# Stepwise mutation of a minibinder against a bacterial family 1 glycosyl transferase

The target was a bacterial protein of glycosyl transferase family 1.

Target sequence: MTRINNDSSDVCLAGHPFAPIGMGEHVRATFRSLRAVYTPPRLHDIYKLVQPNEAEVAEFSGAMIEEPAPINVFHINGNEVDQVWTHISHSRPWTGYNIVYPLWELPRYPKEWAVELDRFDEIWAASRFVMEGLQEVCTKPVVHMPLATEIKLDSFMSRRFFGLPEADYVFLFFYDLRSYSARKNPQGVLEAFKKLVEKRPYTKTHLVIKVNGVDTNPQAFEDLKLQVHELHGRVTLIDRMMSSNEVKNLLRCSDCFVSLHRSEGYGFGIAEAMVLGKPVIATAYSGNMDFMTEDTSLAVGYHLVPVLEGEYPHHEGQRWADPDYEQATSYMVKLVDDPAMGRAIGKKARLHMQSYFDYRSTGLRYRDRLNEIRAALRSQ

Starting binder sequence: MSEEKKELKKLMKELYKLGIYPDPKDPEYKRFLRDLAEMLGGESIEEVIKKLKSQVKKYKKKS

Here is the predicted structure of the unmutated complex.
């Protein structure tokens, strides 16, 4: 069954293409990657909960379908599978070659979720960290399929727009109060920065913390405000909603991106900072290690510690990183003492991302795997 | 100075008045101009003007 009678693609990406979250970017990046190699897929917005803006309509509306394709890539996690399958199967069966493309942040994928992945023919993992966690508990083939990251700024904003000091060395960190804060480790970032200020009290340094989801945990935000107060105006908290272009301009305005995370499934913020040519101080653990290398980042050592109850779901028997905060501070000191060294690392990081994690390179990897699948299906 | 260059300067001044672009007196102004030029990546001056007009229109409604 053709959808609009100009169906030139046997591949559908099903997910949440208009959601302003990591899994939304996940499906959009895959779409753009396949388009970059002249094999644009179709898109299925599973629940249609978020309306596309004008730019998203212009980019994606011509690709939208309601019908399954011969090959379908589901940009979802195992906890969604049963509900999604029930929803999409109401009107017609999805009987093609079905791929699931999940993300997860702990070393082992949840066993209960892994059982749900048995509905699919194949599993794609955006990082080796996620791939290894899936392989431990899943029976289906798990294929490493990294995501692309590219940034094109639609318009330009300066530090003045964000209220940031023009002359300071600016560190930037993101986290989201709708999620489990322990994973992003905001307290570790604050302590490392506090030690920097103690070691370099006369150097103009600044920390920007972009905090999302304040409305879901206002008390945690008030606690954060009290903590940063003792740093005497060296910290800016940004809690307002920002467009994608504004967030990318905030990254561009910074001198260094910091992520002292205990784990990451992929590390979208780290990848974006590297694409923008920013030096990154980040924990040398988990999904971000797919693209962080010795020459392209300031990798912070760690040791593994148990994940405690309340720190993340499915925590039992699992460990994650506790970063070396003294090393993080040491990197901050090196950057403020020699900003040119940081810019050189950032330039290498940008070149690395442009060479290996751009839409075209990633699209070729998708196309190669999809062609293997097509050949196998024809031989049946 | 070309008509296009005059229009560009007018739009940059407007964005400065809106608090979006930096003060030309700031020590980082040259870095901002370099970043702006890199962002535009070989686009024509007409394409740049179009983008700046759109940005001015967007943020004038907020002020």
């Amino acid at each position: 069954m053709t959808r609009i009678n100009n169906d030139s693609s046997d591949v559908c990406l099903a997910g949440h293409p208009f959601a302003p979250i990591g899994m939304g970017e996940h499906v959009r990046a895959t779409f753009r990657s396949l388009r970059a190699v002249y094999t644009p897929p179709r898109l299925h917005d599973i629940y249609k909960l978020v309306q596309p803006n004008e730019a998203e309509v212009a980019e994606f509306s011509g690709a939208m379908i309601e019908e399954p394709a011969p090959i379908n890539v589901f940009h979802i996690n195992g906890n969604e599978v049963d509900q999604v399958w029930t929803h999409i199967s109401h009107s017609r069966p999805w009987t093609g070659y079905n791929i699931v493309y999940p993300l997860w942040e702990l070393p082992r994928y949840p066993k209960e979720w892994a059982v749900e992945l048995d509905r699919f023919d194949e599993i794609w993992a955006a990082s080796r960290f996620v791939m290894e966690g899936l392989q431990e508990v899943c029976t289906k083939p798990v294929v490493h399929m990294p995501l692309a990251t590219e940034i094109k700024l639609d318009s330009f904003m300066s530090r003045r727009f964000f209220g940031l000091p023009e002359a300071d060395y600016v560190f930037l960190f993101f986290y989201d109060l709708r999620s489990y804060s322990a994973r992003k480790n905001p307290q570790g970032v604050l302590e490392a920065f506090k030690k920097l200020v103690e070691k370099r009290p006369y150097t103009k340094t600044h920390l920007v913390i972009k905090v999302n989801g304040v409305d879901t945990n206002p008390q945690a935000f008030e606690d954060l405000k009290l903590q940063v107060h003792e740093l005497h105006g060296r910290v800016t908290l940004i809690d307002r909603m920002m467009s994608s272009n504004e967030v990318k301009n905030l990254l561009r305005c910074s001198d260094c991106f910091v992520s002292l995370h205990r784990s990451e499934g992929y590390g979208f913020g780290i990848a974006e900072a590297m694409v923008l040519g920013k030096p990154v101080i980040a924990t040398a653990y988990s999904g971000n290690m797919d693209f962080m290398t010795e020459d392209t980042s300031l990798a912070v050592g760690y040791h593994l510690v148990p994940v405690l109850e309340g720190e993340y779901p499915h925590h039992e028997g699992q460990r994650w990183a506790d970063p070396d905060y003294e090393q993080a501070t040491s990197y901050m000191v090196k950057l403020v003492d020699d900003p040119a060294m940081g810019r050189a690392i950032g330039k290498k990081a940008r070149l690395h991302m442009q060479s290996y994690f751009d839409y075209r390179s990633t699209g070729l990897r998708y196309r190669d795997r999809l062609n293997e699948i097509r050949a196998a299906l024809r031989s049946q | 100075m070309s008509e296009e260059k005059k229009e560009l300067k007018k739009l940059m001044k407007e964005l400065y008045k809106l608090g979006i672009y930096p003060d030309p007196k700031d020590p980082e102004y040259k870095r901002f101009l370099r970043d702006l030029a890199e962002m535009l990546g070989g686009e024509s001056i007409e394409e740049v003007i179009k983008k700046l007009k759109s940005q001015v229109k967007k943020y004038k409604k907020k002020s």

None of these binders was made or assayed; all structures and binding effects are predictions.

## Round 1

Phenylalanine in place of the binder's Tyr16, leucine in place of Met39 and tryptophan in place of Leu40 together gave a large predicted gain in binding. This variant became the parent, the design on which further mutations were made.

Leu40, in helix 2, had made no lasting contact with the target. Trp40 lay against target Ser155 and Phe156 and hydrogen-bonded to the backbone of target Leu153, using both the broad face and the NH group that an indole offers. Phe16, in helix 1, kept the contacts with target Arg160, and Leu39 still rested on target Leu153 and Phe156. Tryptophan was thus the likeliest source of the gain, although it was not introduced alone.

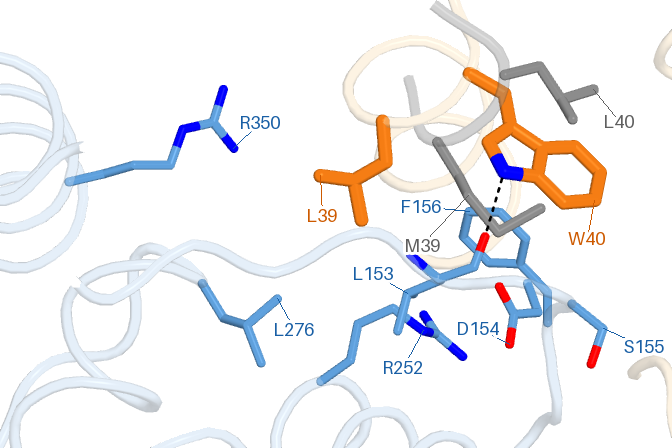
Leucine in place of Met39 and tryptophan in place of Leu40 near target Leu153, Ser155 and Phe156, with old side chains gray, new ones orange and target residues blue. The close-ups each come from a single predicted structure, whose polar contacts are dashed; the text follows the consensus of the predictions, so the two can differ.

## Round 2

With asparagine in place of both Gly19 and Asp26, and methionine in place of Arg31, the binder roughly matched the parent in predicted binding. The parent was retained.

In the binder's loop, Asn19 kept the backbone hydrogen bond to target Phe161 and added a bond to target Arg160. Asn26 replaced a like-charge approach to target Glu166 with a hydrogen bond. In helix 2, Met31 removed a positive charge beside target Arg159 and touched target Cys253. These apparently helpful contacts did not explain the lack of improvement.

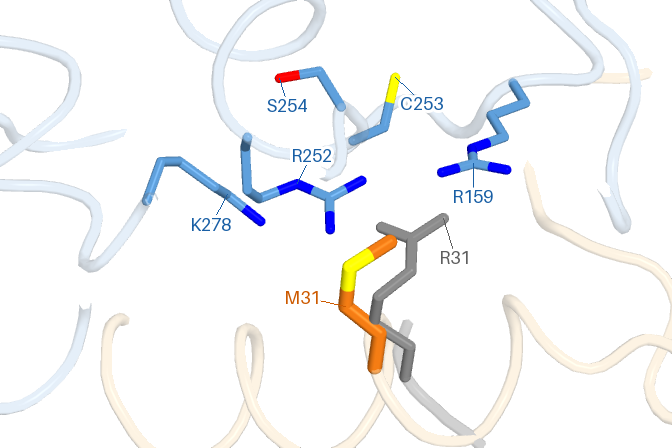
Methionine in place of Arg31, with target Arg159, Arg252, Cys253 and Lys278.

## Round 3

Aspartate in place of Arg31, leucine in place of Phe32, phenylalanine in place of Leu36 and asparagine in place of Lys51 were expected to weaken binding greatly, and were discarded.

The variant could not be placed reliably on the target, so its contacts were unknown. In the parent's helix 2, Phe32 had covered target Phe156, Met157, Ser158 and Arg252, and Leu36 had also met target Phe156. Exchanging the aromatic and aliphatic side chains may have spoiled this fit. Effects from the charge reversal at binder position 31, or from losing Lys51, which only grazed target Asp154, could not be excluded.

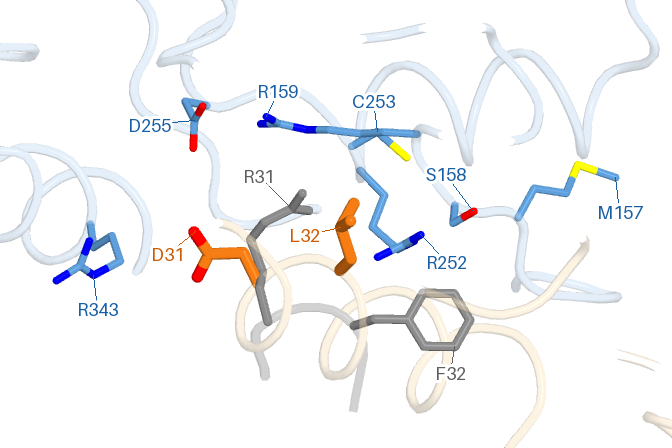
Leucine in place of Phe32 and aspartate in place of Arg31, overlaid on the parent's pose, with target Met157, Ser158, Arg159 and Arg252.

## Round 4

For proline in place of Asp26 and arginine in place of Glu28, the computed effect on binding was strongly unfavorable. Neither was kept.

No dependable complex emerged. Binder Glu28, in helix 2, had lain against target Ser158 and Arg159 and hydrogen-bonded to the latter's backbone. Arginine there would probably forfeit that bond and bring positive charge to an already basic patch. Proline may also have distorted the binder loop where Asp26 had touched target Glu166.

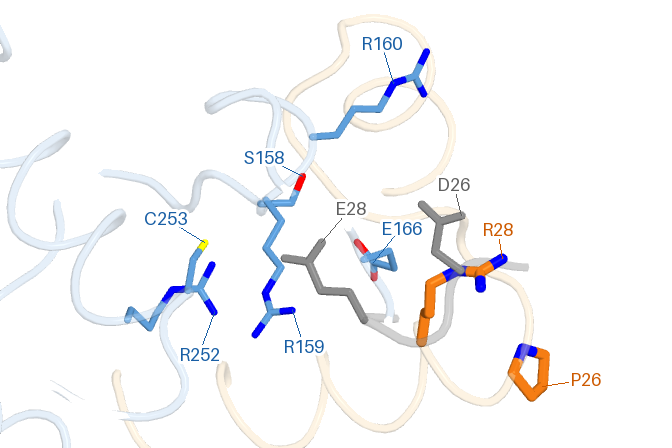
Arginine in place of Glu28 and proline in place of Asp26, with target Ser158, Arg159 and Glu166.

## Round 5

Introducing threonine in place of Ile20, lysine in place of Arg31 and leucine in place of Tyr59 produced a steep decline in modelled binding. The parent stood.

Thr20 preserved the loop's hydrogen bonds to target Ser158, but leaned on target Phe161 instead of Met157. In helix 3, Tyr59 had covered both of these nonpolar residues, whereas Leu59 had no steady partner on the target. Lys31 formed a salt bridge with target Asp255 but sat near the positive charges of target Arg159 and Lys278. Lost hydrophobic packing around target Met157 plausibly outweighed the new ion pair.

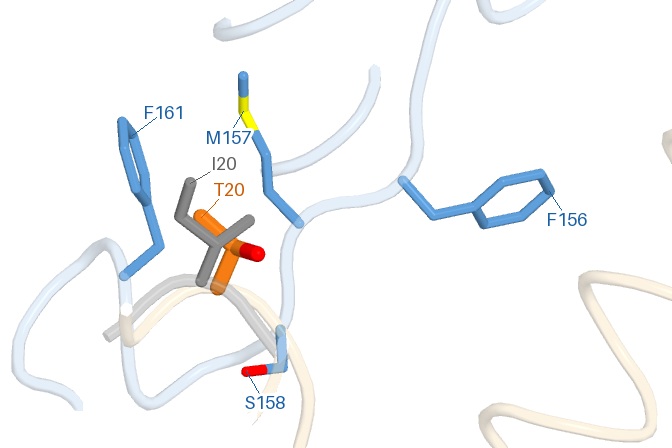
Threonine in place of Ile20, with target Phe156, Met157, Ser158 and Phe161.

## Round 6

Bearing leucine in place of Glu4 and glutamate in place of Arg34, the binder was predicted to bind more strongly. It became the new parent.

Neither position, in helices 1 and 2 respectively, touched the target consistently before or after mutation. The only added contact was packing of binder Glu38 against target Arg350, so the gain was largely unexplained. Glutamate at position 34 may have suited the arginine-rich target surface through longer-range electrostatics.

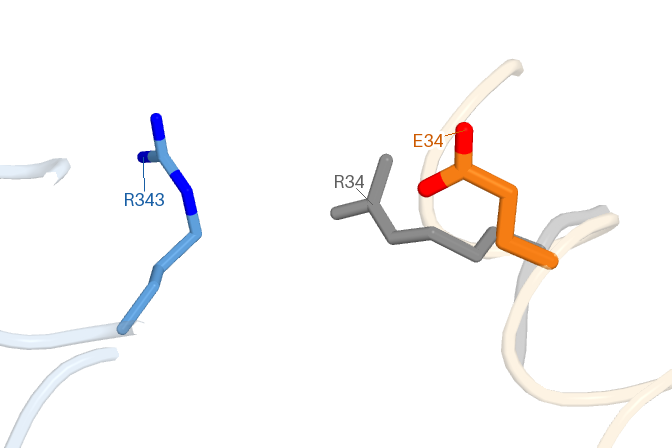
Glutamate in place of Arg34, with target Arg343.

## Round 7

Alanine in place of Met12, tyrosine in place of Leu33, methionine in place of Leu36 and isoleucine in place of Glu38 amounted to a predicted gain for binding. All four were carried into the next parent.

Binder positions 12 and 33 remained without steady target contacts. Met36 met target Phe156 as leucine had, perhaps adapting better through its flexible, unbranched chain. Ile38 gave up the salt bridge to target Arg350 but still packed against it, suggesting that this ion pair was dispensable. Elsewhere, binder Glu28 gained a salt bridge to target Arg252 while nearing the like-charged target Glu166, which binder Pro27 now touched. No single mutation could be credited.

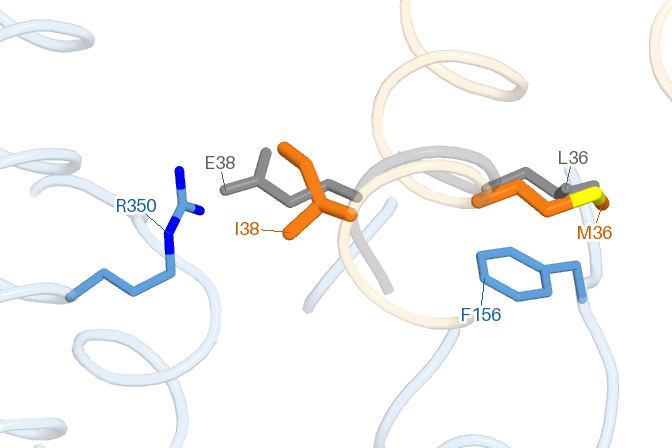
Isoleucine in place of Glu38 and methionine in place of Leu36, with target Phe156 and Arg350.

## Round 8

With alanine in place of Pro22, isoleucine in place of Met36 and tyrosine in place of Leu39, the binder was predicted to fall far short of the parent, which was kept.

The variant's binding mode was uncertain. Binder Leu39 had occupied a nonpolar patch formed by target Leu153, Phe156 and Leu276, where a bulkier, more polar tyrosine might not fit. The β-branched Ile36 may have suited the helix and target Phe156 less well, and losing Pro22 could have loosened the loop beside target Ser158.

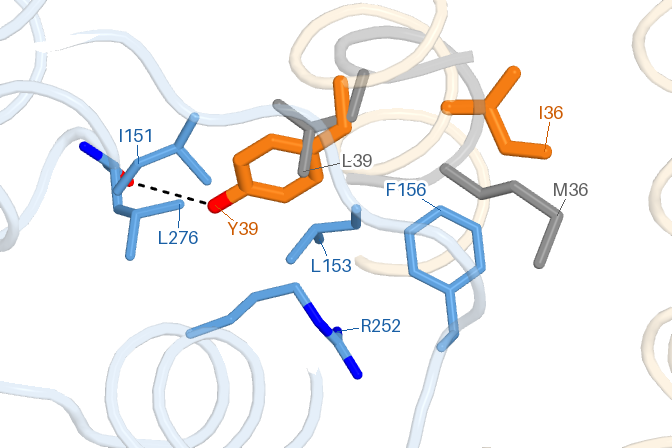
Tyrosine in place of Leu39 and isoleucine in place of Met36, with target Leu153, Phe156 and Leu276.

## Round 9

Valine in place of Ile20 and leucine in place of Trp40 were expected to weaken binding severely, and were not adopted.

No convincing bound arrangement was found. Both mutations shrank interface side chains: valine might not reach target Met157 as Ile20 had, and leucine could not supply tryptophan's hydrogen bond to target Leu153. The result was consistent with the role inferred for Trp40 in round 1, again without isolating it.

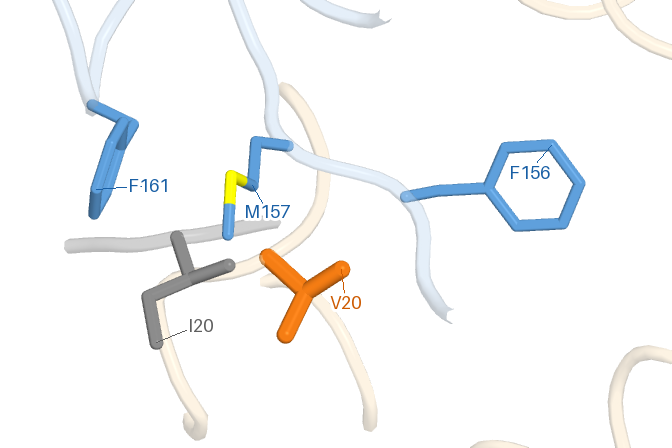
Valine in place of Ile20, with target Phe156, Met157 and Phe161.

## Round 10

Methionine in place of Pro27, tyrosine in place of Phe32, glutamate in place of Asp35 and aspartate in place of Glu43 had a highly unfavorable predicted effect on binding. The parent was unchanged.

Without a trustworthy model of the complex, only the former contacts offered clues. Tyr32 added a hydroxyl that could be costly to bury against target Phe156, Met157 and Ser158. The longer Glu35 might have misaligned the salt bridge to target Arg252. Binder Pro27 had rested on target Glu166 and Ala167, whereas Glu43 had made no persistent target contact.

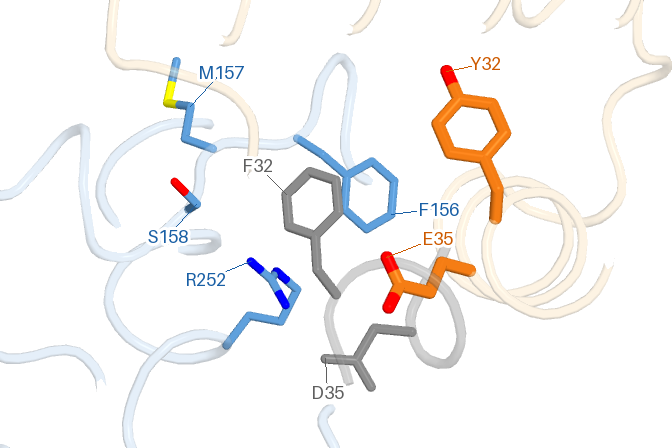
Tyrosine in place of Phe32 and glutamate in place of Asp35, overlaid on the parent's pose, with target Phe156, Ser158 and Arg252.

## Round 11

Introducing methionine in place of Phe16, asparagine in place of Tyr21, tyrosine in place of Pro22 and isoleucine in place of Arg31 brought a sharp decline in computed binding. The variant was set aside.

Its position on the target was unresolved. Binder Phe16, Tyr21 and Pro22 had collectively engaged target Phe156, Ser158 and Arg160, so replacing them together may have disrupted this edge of the interface. Isoleucine also could not reproduce Arg31's salt bridge to target Asp255 or its hydrogen bond to the backbone of target Cys253, although an earlier parent had tolerated methionine there.

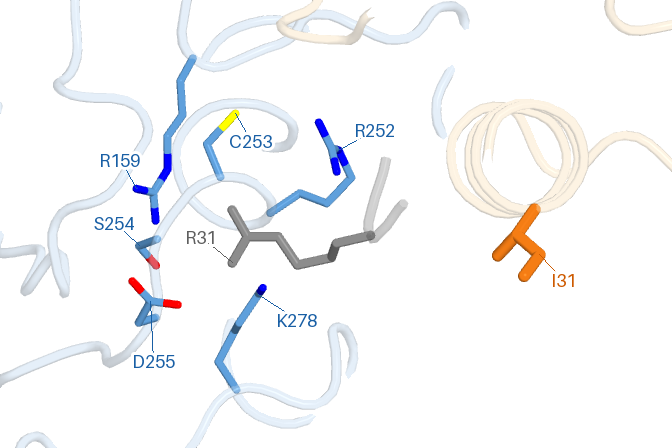
Isoleucine in place of Arg31, overlaid on the parent's pose, with target Arg159, Cys253, Asp255 and Lys278.

## Round 12

Bearing leucine in place of both Phe16 and Trp40, tyrosine in place of Phe32 and threonine in place of Gln55, the binder was predicted to bind far less strongly. The parent was retained.

The new contacts could not be assigned with confidence. Tyr32 and Leu40 had each appeared in a previously rejected variant, which cast suspicion on both. In helix 3, Gln55 had touched target Ser155 and hydrogen-bonded to the backbone of target Phe156, a distance that threonine was probably too short to span.

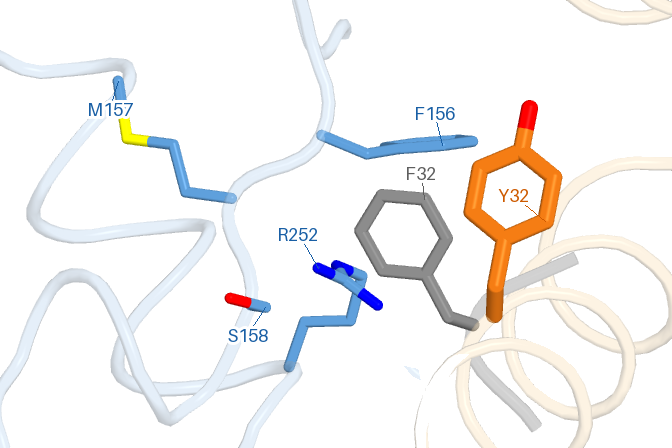
Tyrosine in place of Phe32, with target Phe156, Met157, Ser158 and Arg252.

## Round 13

Alanine in place of Asp26, proline in place of Phe32, phenylalanine in place of Trp40 and valine in place of Tyr59 were a large predicted loss for binding. None was carried forward.

No reliable placement was obtained. Proline removed the ring that had covered target Phe156 through Ser158 and probably disturbed helix 2. Phe40 remained aromatic but lacked a hydrogen-bond donor for target Leu153. Val59, smaller even than the leucine of round 5, was unlikely to reach target Met157 and Phe161.

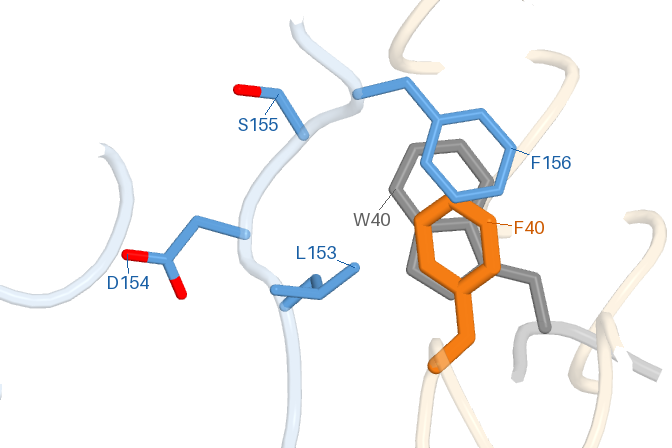
Phenylalanine in place of Trp40, with target Leu153, Asp154, Ser155 and Phe156.

## The resulting design and the target's preferences

The round 7 design was the best overall. It combined the mutations of rounds 1, 6 and 7, had a confidently modelled interface and was predicted to bind far better than the starting binder.

Final binder sequence: MSELKKELKKLAKELFKLGIYPDPKDPEYKRFYEDMAILWGGESIEEVIKKLKSQVKKYKKKS

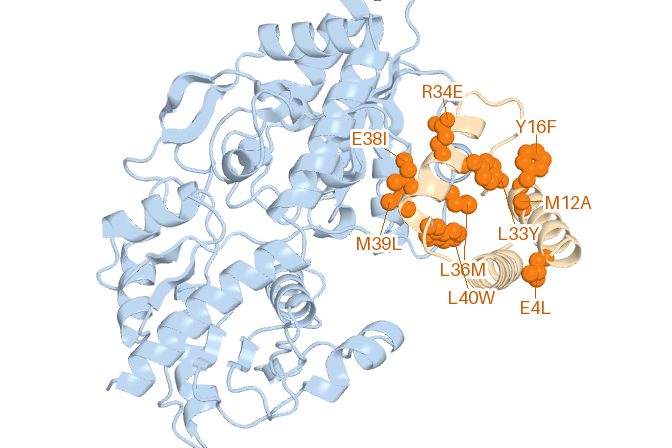
The final complex, with the target pale blue, the binder pale orange and side chains that differ from the start shown as orange spheres.

Because mutations always came in groups, the preferences at individual positions are inferences. The predictions favored hydrophobic coverage of the target from Leu153 to Phe161, centered on Phe156, together with hydrogen bonds to its backbone. In binder helix 2, this meant phenylalanine at 32, methionine or leucine at 36 and 39, and tryptophan at 40. Binder Ile20 and Tyr59 covered target Met157, while Gln55 and the main chain at positions 16 and 19 to 21 supplied hydrogen bonds. Acidic side chains at binder positions 28 and 35 complemented target Arg252, whereas position 38 did not need a charge.

The predictions disfavored variants with smaller side chains at binder positions 20, 40 or 59, positive charge at 28, tyrosine at 39, or any of the replacements tried for Phe32. They gave no advantage to added polar contacts at the rim, and favored keeping the nonpolar packing intact.